# Mutating a nanobody against a HicB-like antitoxin

The target was a HicB-like antitoxin domain-containing protein from Bacillota, and the binder was a 120-residue nanobody.

Target sequence: MKIGYYAIFDYNEYDEKEEAYGISISFPDIPECISCARSEEEGLLMAQEALKLNTLTMQVYELPKMTPLKDINLKDNEKAFFISYNTEDIDLSEFTFYDDEGNVIFLQRK

Starting nanobody: QVKLQQSGGGLVQPGGSLRLSCAASESDLRIFSSGWYRQAPGNQRELVATINGINRTRYADSVKGRFTISRDNAKNTVYLQMNNLEPGDTAVYYCNLFAHTPRRRYQMYWGQGTQVTVSS

Predicted structure:
Amino acid sequence: MKIGYYAIFDYNEYDEKEEAYGISISFPDIPECISCARSEEEGLLMAQEALKLNTLTMQVYELPKMTPLKDINLKDNEKAFFISYNTEDIDLSEFTFYDDEGNVIFLQRK
Amino acid sequence: QVKLQQSGGGLVQPGGSLRLSCAASESDLRIFSSGWYRQAPGNQRELVATINGINRTRYADSVKGRFTISRDNAKNTVYLQMNNLEPGDTAVYYCNLFAHTPRRRYQMYWGQGTQVTVSS
Repeated sequence: MKIGYYAIFDYNEYDEKEEAYGISISFPDIPECISCARSEEEGLLMAQEALKLNTLTMQVYELPKMTPLKDINLKDNEKAFFISYNTEDIDLSEFTFYDDEGNVIFLQRK
Repeated sequence: QVKLQQSGGGLVQPGGSLRLSCAASESDLRIFSSGWYRQAPGNQRELVATINGINRTRYADSVKGRFTISRDNAKNTVYLQMNNLEPGDTAVYYCNLFAHTPRRRYQMYWGQGTQVTVSS
């Protein structure tokens, strides 16, 4: 199953002369899915990892509808990127998940 | 193995304040983002506040102006200062961290939950 959403990269605090995490990353459809990055290339990888970690525990009915790019209001210092992954490509053993009581759980592929 | 220890909850009267803490057990984490969530009985878990690795913050509309998320990188701790509490803020509060450890690429860690009860 393919899971995909637009991420917003905010460059307002970005300075390419500094080795700092100056790019802010957010997902309009998944408010809890946020990150930061030192470069655009690093940000694309980190956005995908953040998306996986926030959505792999969701049932299909819990996945929000994707907002199309045309409905996303970008500010002057922002770029949108479509971030996606295929659930069939995921090695669940590389991830640690928690239940509502804080216990470690392992997801099984259906 | 990283553990998140939550503290600072409890019973408080309306208009009161609490400060929630979420401390990571490992000192070599690189934290990229953190969030506070809450869940009242019979409701879905909802996002309260987020902060990223460069202190960009976001709040749910219901808590804006009353709650403040912050970080202390030296202590690997994230805080939620809750002021002017209302009965509708009663819930179990959870924190998370999106982080990189030396042995793992990227991981999401969750705290065990802290009860906050606002009652007259």

Residues are numbered sequentially along each chain, without an antibody numbering scheme. All structures and changes in binding described here were computed, and none was measured.

## The site

In the starting model, CDR1 and CDR2 lay against the target's Y21 and the strands carrying S24 and I34 to C36. CDR3 covered a helical face formed by the target's M46, E49, A50 and L53, and reached toward its E94, T96 and Y98. Acidic target residues, including D10 and D100, bordered these largely hydrophobic patches.

Each variant was made from the template, meaning the best design so far, and compared with it. Mutations always refer to the nanobody.

## F32M + S33H

This CDR1 pair ranked worse than the template. The nanobody's F32 had rested against the target's Y21, C36 and M46, while its S33 touched the target's I34 and hydrogen-bonded to that residue's backbone. The variant could not be placed confidently. Histidine may have been too bulky so near the strand, but the pair did not separate the two effects.

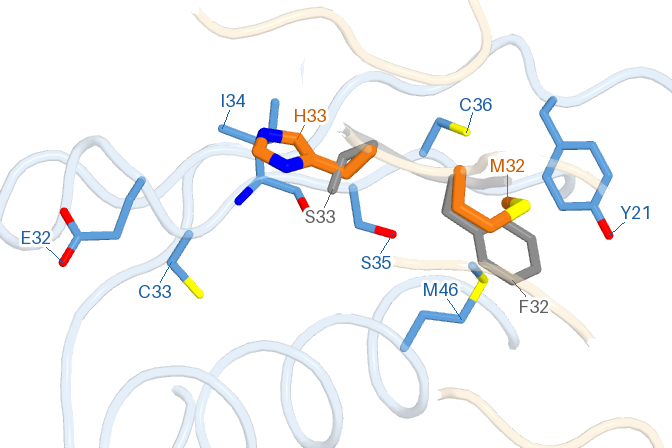
F32M + S33H laid onto the template's pose near the target's Y21, I34 and M46, with old side chains gray, new ones orange and target residues blue. Each close-up shows one of several predicted models, with close polar atoms joined by dashes; the text counts only contacts that most of the models share.

## S33Y + N52D + G53S + Y106M

These four mutations were expected to give a weaker binder. No reliable pose emerged, so the new contacts were unknown. The nanobody's N52 had hydrogen-bonded to the target's S24 and the backbone of S35, and aspartate lacks its side-chain donor. Enlarging positions 33 and 53, or removing the ring at 106, could also have contributed.

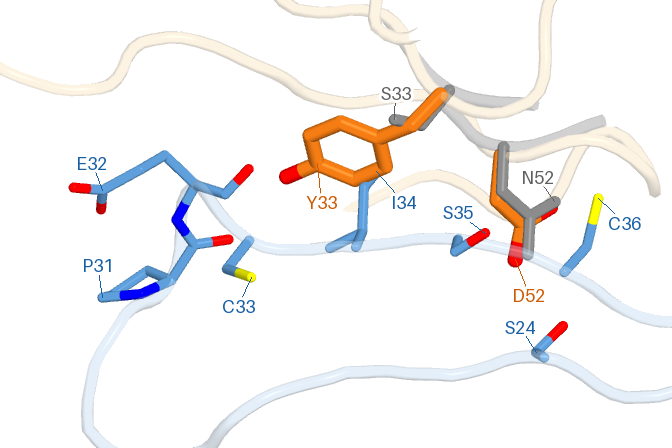
S33Y and N52D laid onto the template's pose beside the target's S24, I34 and S35.

## S33D

On its own, S33D ranked worse. The serine's hydrogen bond to the target's I34 backbone gave way to an uncertain pose for the whole nanobody. A larger, charged side chain probably fitted poorly where a small hydroxyl had sat against the strand.

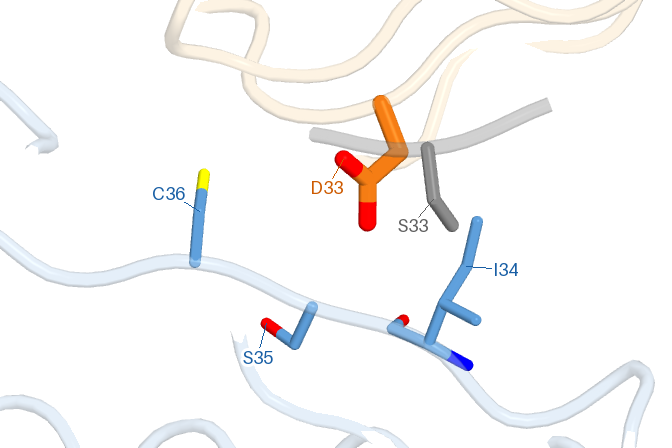
S33D beside the target's I34, S35 and C36.

## Y106F

Y106F left the ranking essentially unchanged. Both rings lay against the target's M46 and E49, suggesting that the hydroxyl added little at this CDR3 position. The nanobody's I54 picked up a contact with the target's S24, but the template was kept.

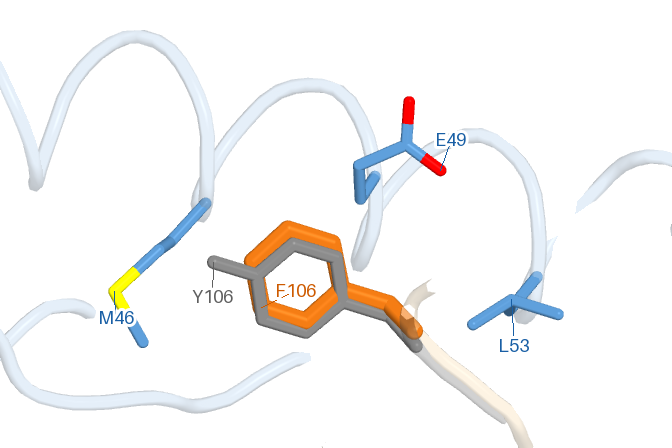
Y106F near the target's M46, E49 and L53.

## G53F

The G53F variant was expected to be a weaker binder. This CDR2 glycine had only grazed the target's C36, and with phenylalanine there the model found no dependable pose. The loop may have lacked room for a ring, or needed glycine's backbone flexibility.

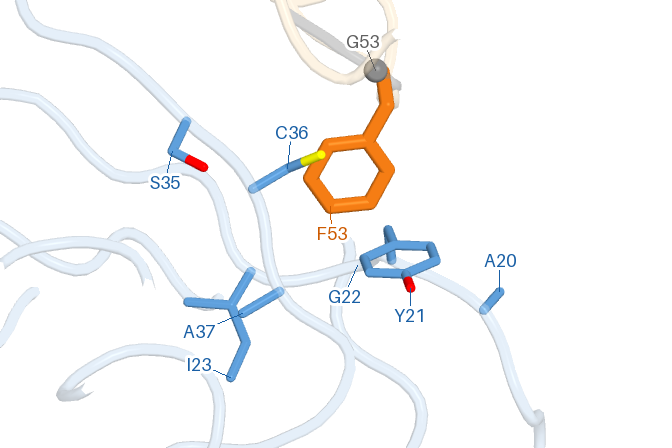
G53F laid onto the template's pose near the target's Y21, S35 and C36.

## F32L + R58L

Together, F32L + R58L ranked level with the template and were not kept. Leucine at 32 preserved the contacts with the target's Y21, C36 and M46, so this patch apparently did not require an aromatic partner. Position 58 in CDR2 gave up only a faint touch on the target's P31.

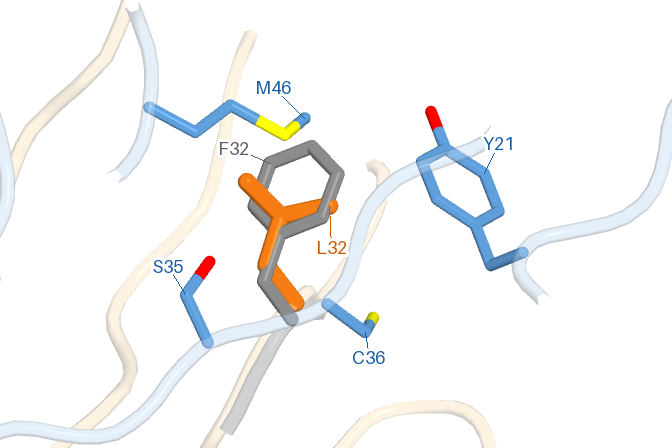
F32L against the target's Y21, C36 and M46.

## F32M

F32M alone was expected to be a stronger binder, and it became the template. Methionine retained the target's Y21 and M46 but no longer packed against C36. Elsewhere, the nanobody's I54 reached the target's S24, and its Q107 lost a hydrogen bond to the target's T96 backbone.

Those distant changes had also accompanied F32L + R58L, so they did not explain the gain. A flexible hydrophobic chain may simply have fitted the patch better. The result also pointed to histidine as the likely problem in F32M + S33H.

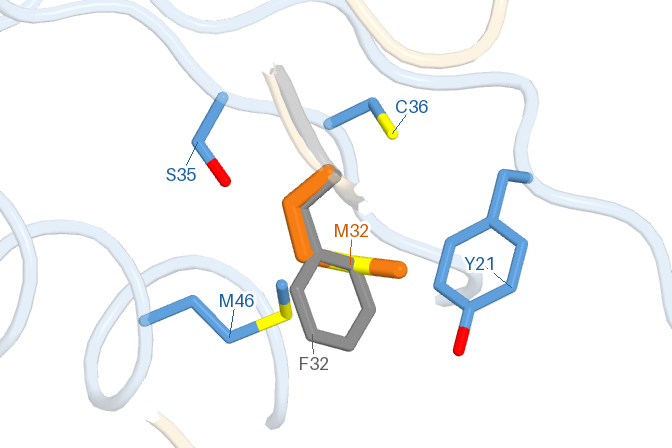
F32M beside the target's Y21, C36 and M46.

## F98Q + R105T + Y106F + Q107V

This CDR3 set ranked far better, and all four mutations entered the template. The pose shifted. The nanobody's F98 had covered the target's S35, E49, A50 and L53, whereas glutamine kept L53 and hydrogen-bonded to the target's N54. Arginine at 105 had held no steady contact in the template, and threonine there packed against the target's F95.

The nanobody's F106 now lay against the target's E49 and F95 and formed backbone hydrogen bonds with E94 and T96, much as neighboring β-strands do. Position 107 stayed in light contact. In CDR1, R30 gained a salt bridge to the target's E42.

Threonine and valine favor extended backbones, which may have helped CDR3 pair with the target. No single mutation could be credited, and Y106F alone had been neutral.

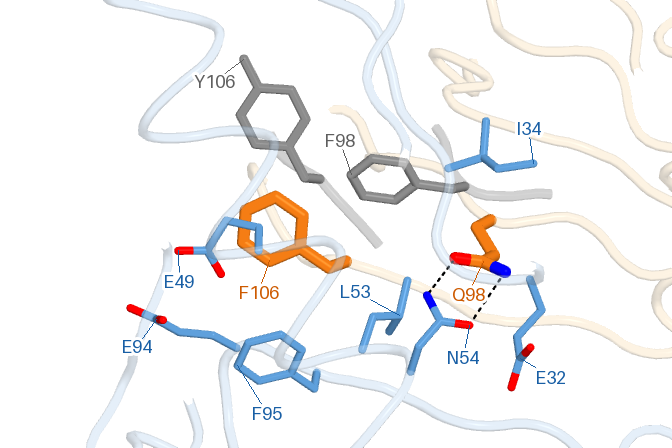
F98Q and Y106F near the target's E49, L53, N54 and F95.

## R30G + S33L

A much weaker binder was predicted for R30G + S33L, and its pose was unresolved. Glycine removed the arginine that paired with the target's E42, although that arginine had also sat near the like-charged target R38. Leucine added bulk beside the target's I34. Either change could have been responsible.

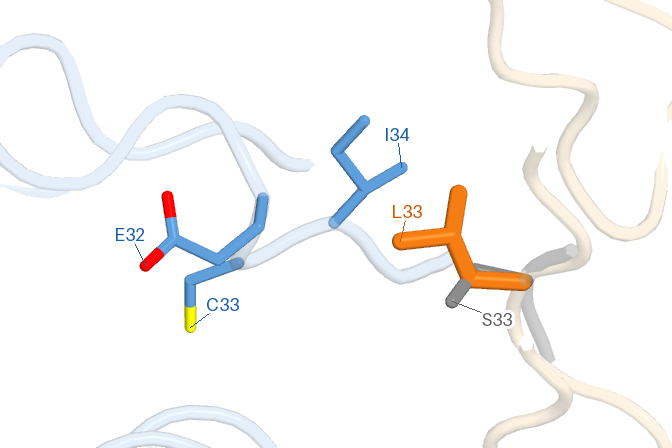
S33L laid onto the template's pose beside the target's E32, C33 and I34.

## Q98S

Q98S ranked about the same, so glutamine stayed. Serine lost the hydrogen bond to the target's N54 and only brushed L53, while the nanobody's F106 gained packing against that leucine. The hydrogen bond therefore seemed dispensable, perhaps because the ring compensated.

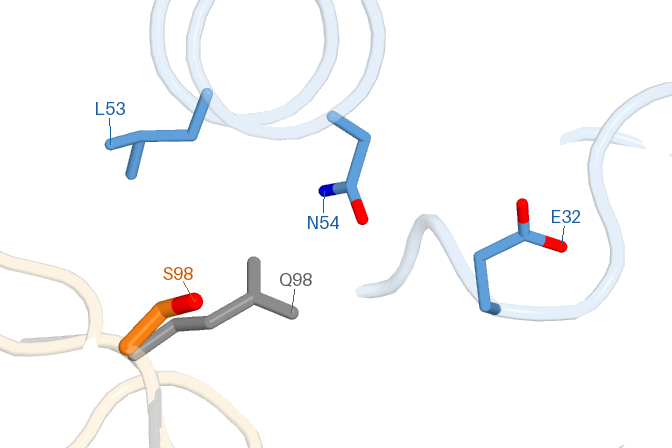
Q98S near the target's E32, L53 and N54.

## R30K + R58L + T105R + F106I

This combination ranked far worse. Lysine at 30 lay against the target's Y21 without the salt bridge to E42, and position 58 remained peripheral. Arginine at 105 gave up threonine's packing on the target's F95. Isoleucine at 106 kept hydrophobic contacts and the backbone bond to the target's T96, but lost the one to E94. The nanobody's M32 also left the target's M46. Looser CDR3 pairing was one plausible cause among several.

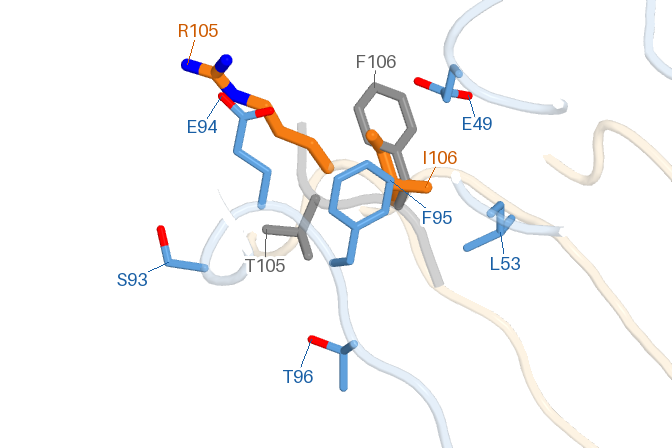
F106I and T105R near the target's E49, E94, F95 and T96.

## R56K + V107A

With R56K + V107A, the nanobody was expected to be a stronger binder, and both mutations were carried forward. Lysine in CDR2 preserved arginine's salt bridge to the target's D10 and its packing on S24. Alanine packed against the target's T96, which valine had only skimmed.

The nanobody's N-terminus also engaged the target: its V2 packed against the target's Y98 and made a backbone hydrogen bond with G102. The nanobody's R30 lost its salt bridge. A smaller residue at 107 may have let the chains settle closer, although neither mutation was tested alone.

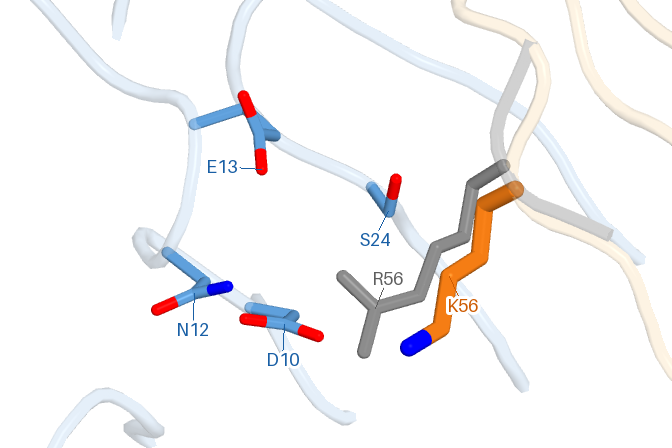
R56K beside the target's D10 and S24.

## R58I

R58I ranked worse. Like arginine, isoleucine made only glancing contact with the target's S26 and P31, adding a light touch on I34. Farther away, the nanobody's Q1 and V2 lost contacts with the target's G102 and Y98. That loss may have mattered, but the local contacts did not explain it.

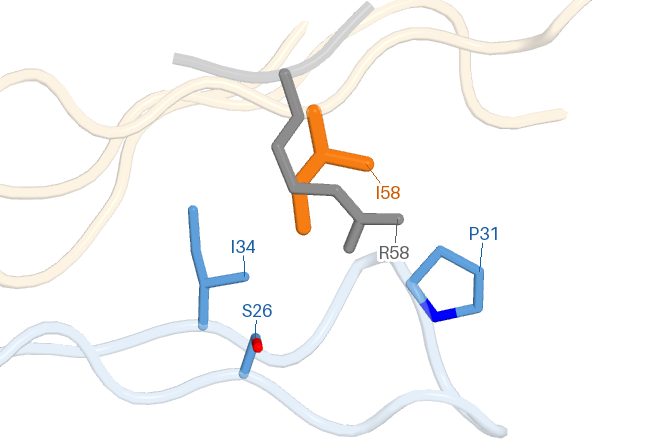
R58I near the target's S26, P31 and I34.

## S33I + I54M

The pair S33I + I54M was expected to be a far weaker binder, and no trustworthy pose was found. The nanobody's I54 had nestled against the target's Y21 to S24 and C36, a fit that methionine might have disturbed. However, the variant also enlarged position 33, so methionine could not be singled out.

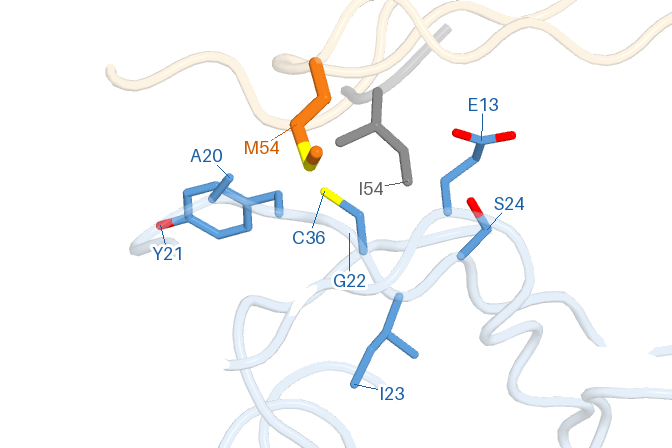
I54M near the target's Y21, G22, S24 and C36.

## I51F + G53P + Q98L + A107G

These mutations ranked far worse, leaving the nanobody's placement uncertain. In CDR2, a ring replaced an isoleucine that had scarcely reached the target's I34, and proline constrained the backbone at 53. In CDR3, leucine could not hydrogen-bond to the target's N54, and glycine removed the methyl group against T96. Their separate costs were unknown.

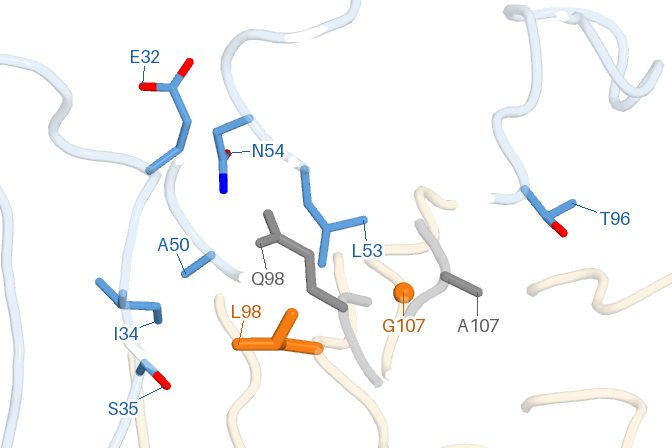
Q98L and A107G near the target's L53, N54 and T96.

## S33F + T105V + F106L + Y109H

This set, too, was expected to be a much weaker binder and lacked a credible pose. Valine removed the hydroxyl with which the nanobody's T105 had by now hydrogen-bonded to the target's T96. Leucine replaced the ring against the target's E49, L53 and F95, and histidine replaced the tyrosine against its Y98. Bulk at 33 might have been enough by itself.

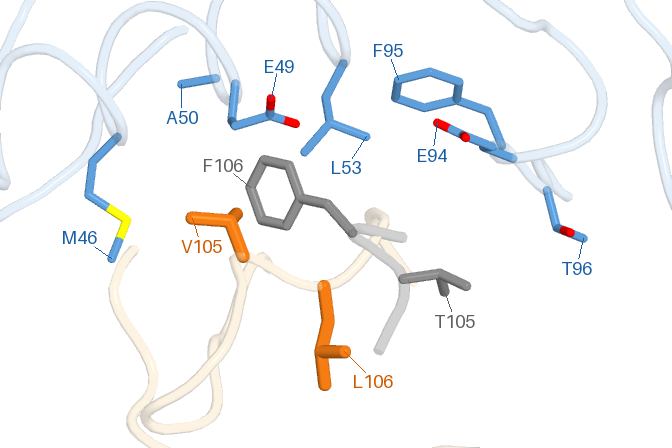
F106L and T105V near the target's E49, L53, F95 and T96.

## F106Y

Restoring tyrosine with F106Y made no appreciable difference to the ranking, and phenylalanine was retained. Packing against the target's E49, L53 and F95 persisted, as did the backbone bonds to E94 and T96. Again the hydroxyl appeared unimportant.

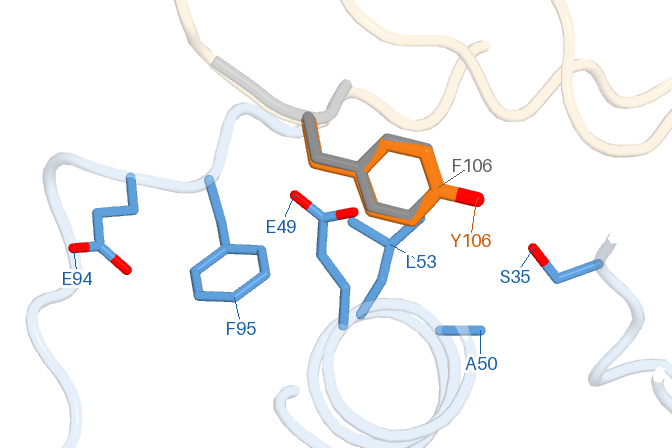
F106Y near the target's E49, L53 and F95.

## The final design

The best design was the template established by R56K + V107A. It carried F32M + R56K + F98Q + R105T + Y106F + Q107A relative to the start, ranked far better than that design, and had a confidently predicted interface.

Final nanobody: QVKLQQSGGGLVQPGGSLRLSCAASESDLRIMSSGWYRQAPGNQRELVATINGINKTRYADSVKGRFTISRDNAKNTVYLQMNNLEPGDTAVYYCNLQAHTPRRTFAMYWGQGTQVTVSS

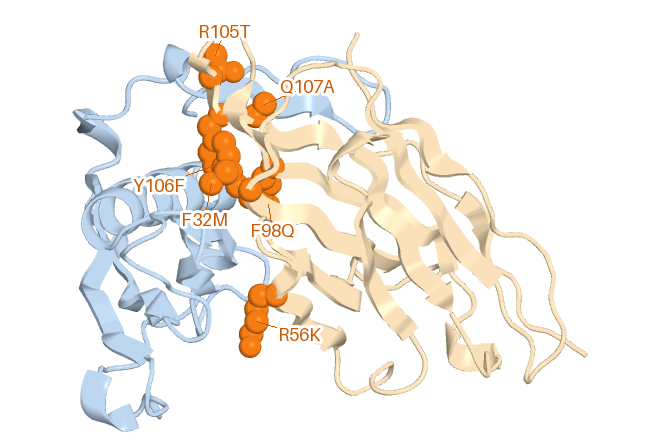
The final complex, with the target pale blue, the nanobody pale orange and the side chains that differ from the start as orange spheres.

## What this target wants from a binder

The predictions favored a CDR3 that paired backbone to backbone with the target's E94, T96 and Y98, through nanobody positions 106 and 108. The best arrangement had threonine at 105, an aromatic ring at 106 and a small alanine at 107. Phenylalanine and tyrosine served equally at 106, as did the polar glutamine and serine at 98.

In CDR1 and CDR2, the predictions favored methionine at 32 against the target's Y21 and M46. The best design also kept N52 for hydrogen bonding, I54 for packing and a positive charge at 56 facing the target's D10.

The clearest changes to avoid were replacements of the nanobody's S33 and G53. Every variant that enlarged either lost a well-defined pose, although only S33D and G53F were tested alone. Isoleucine at 58 was also disfavored, despite that position's slight contact with the target.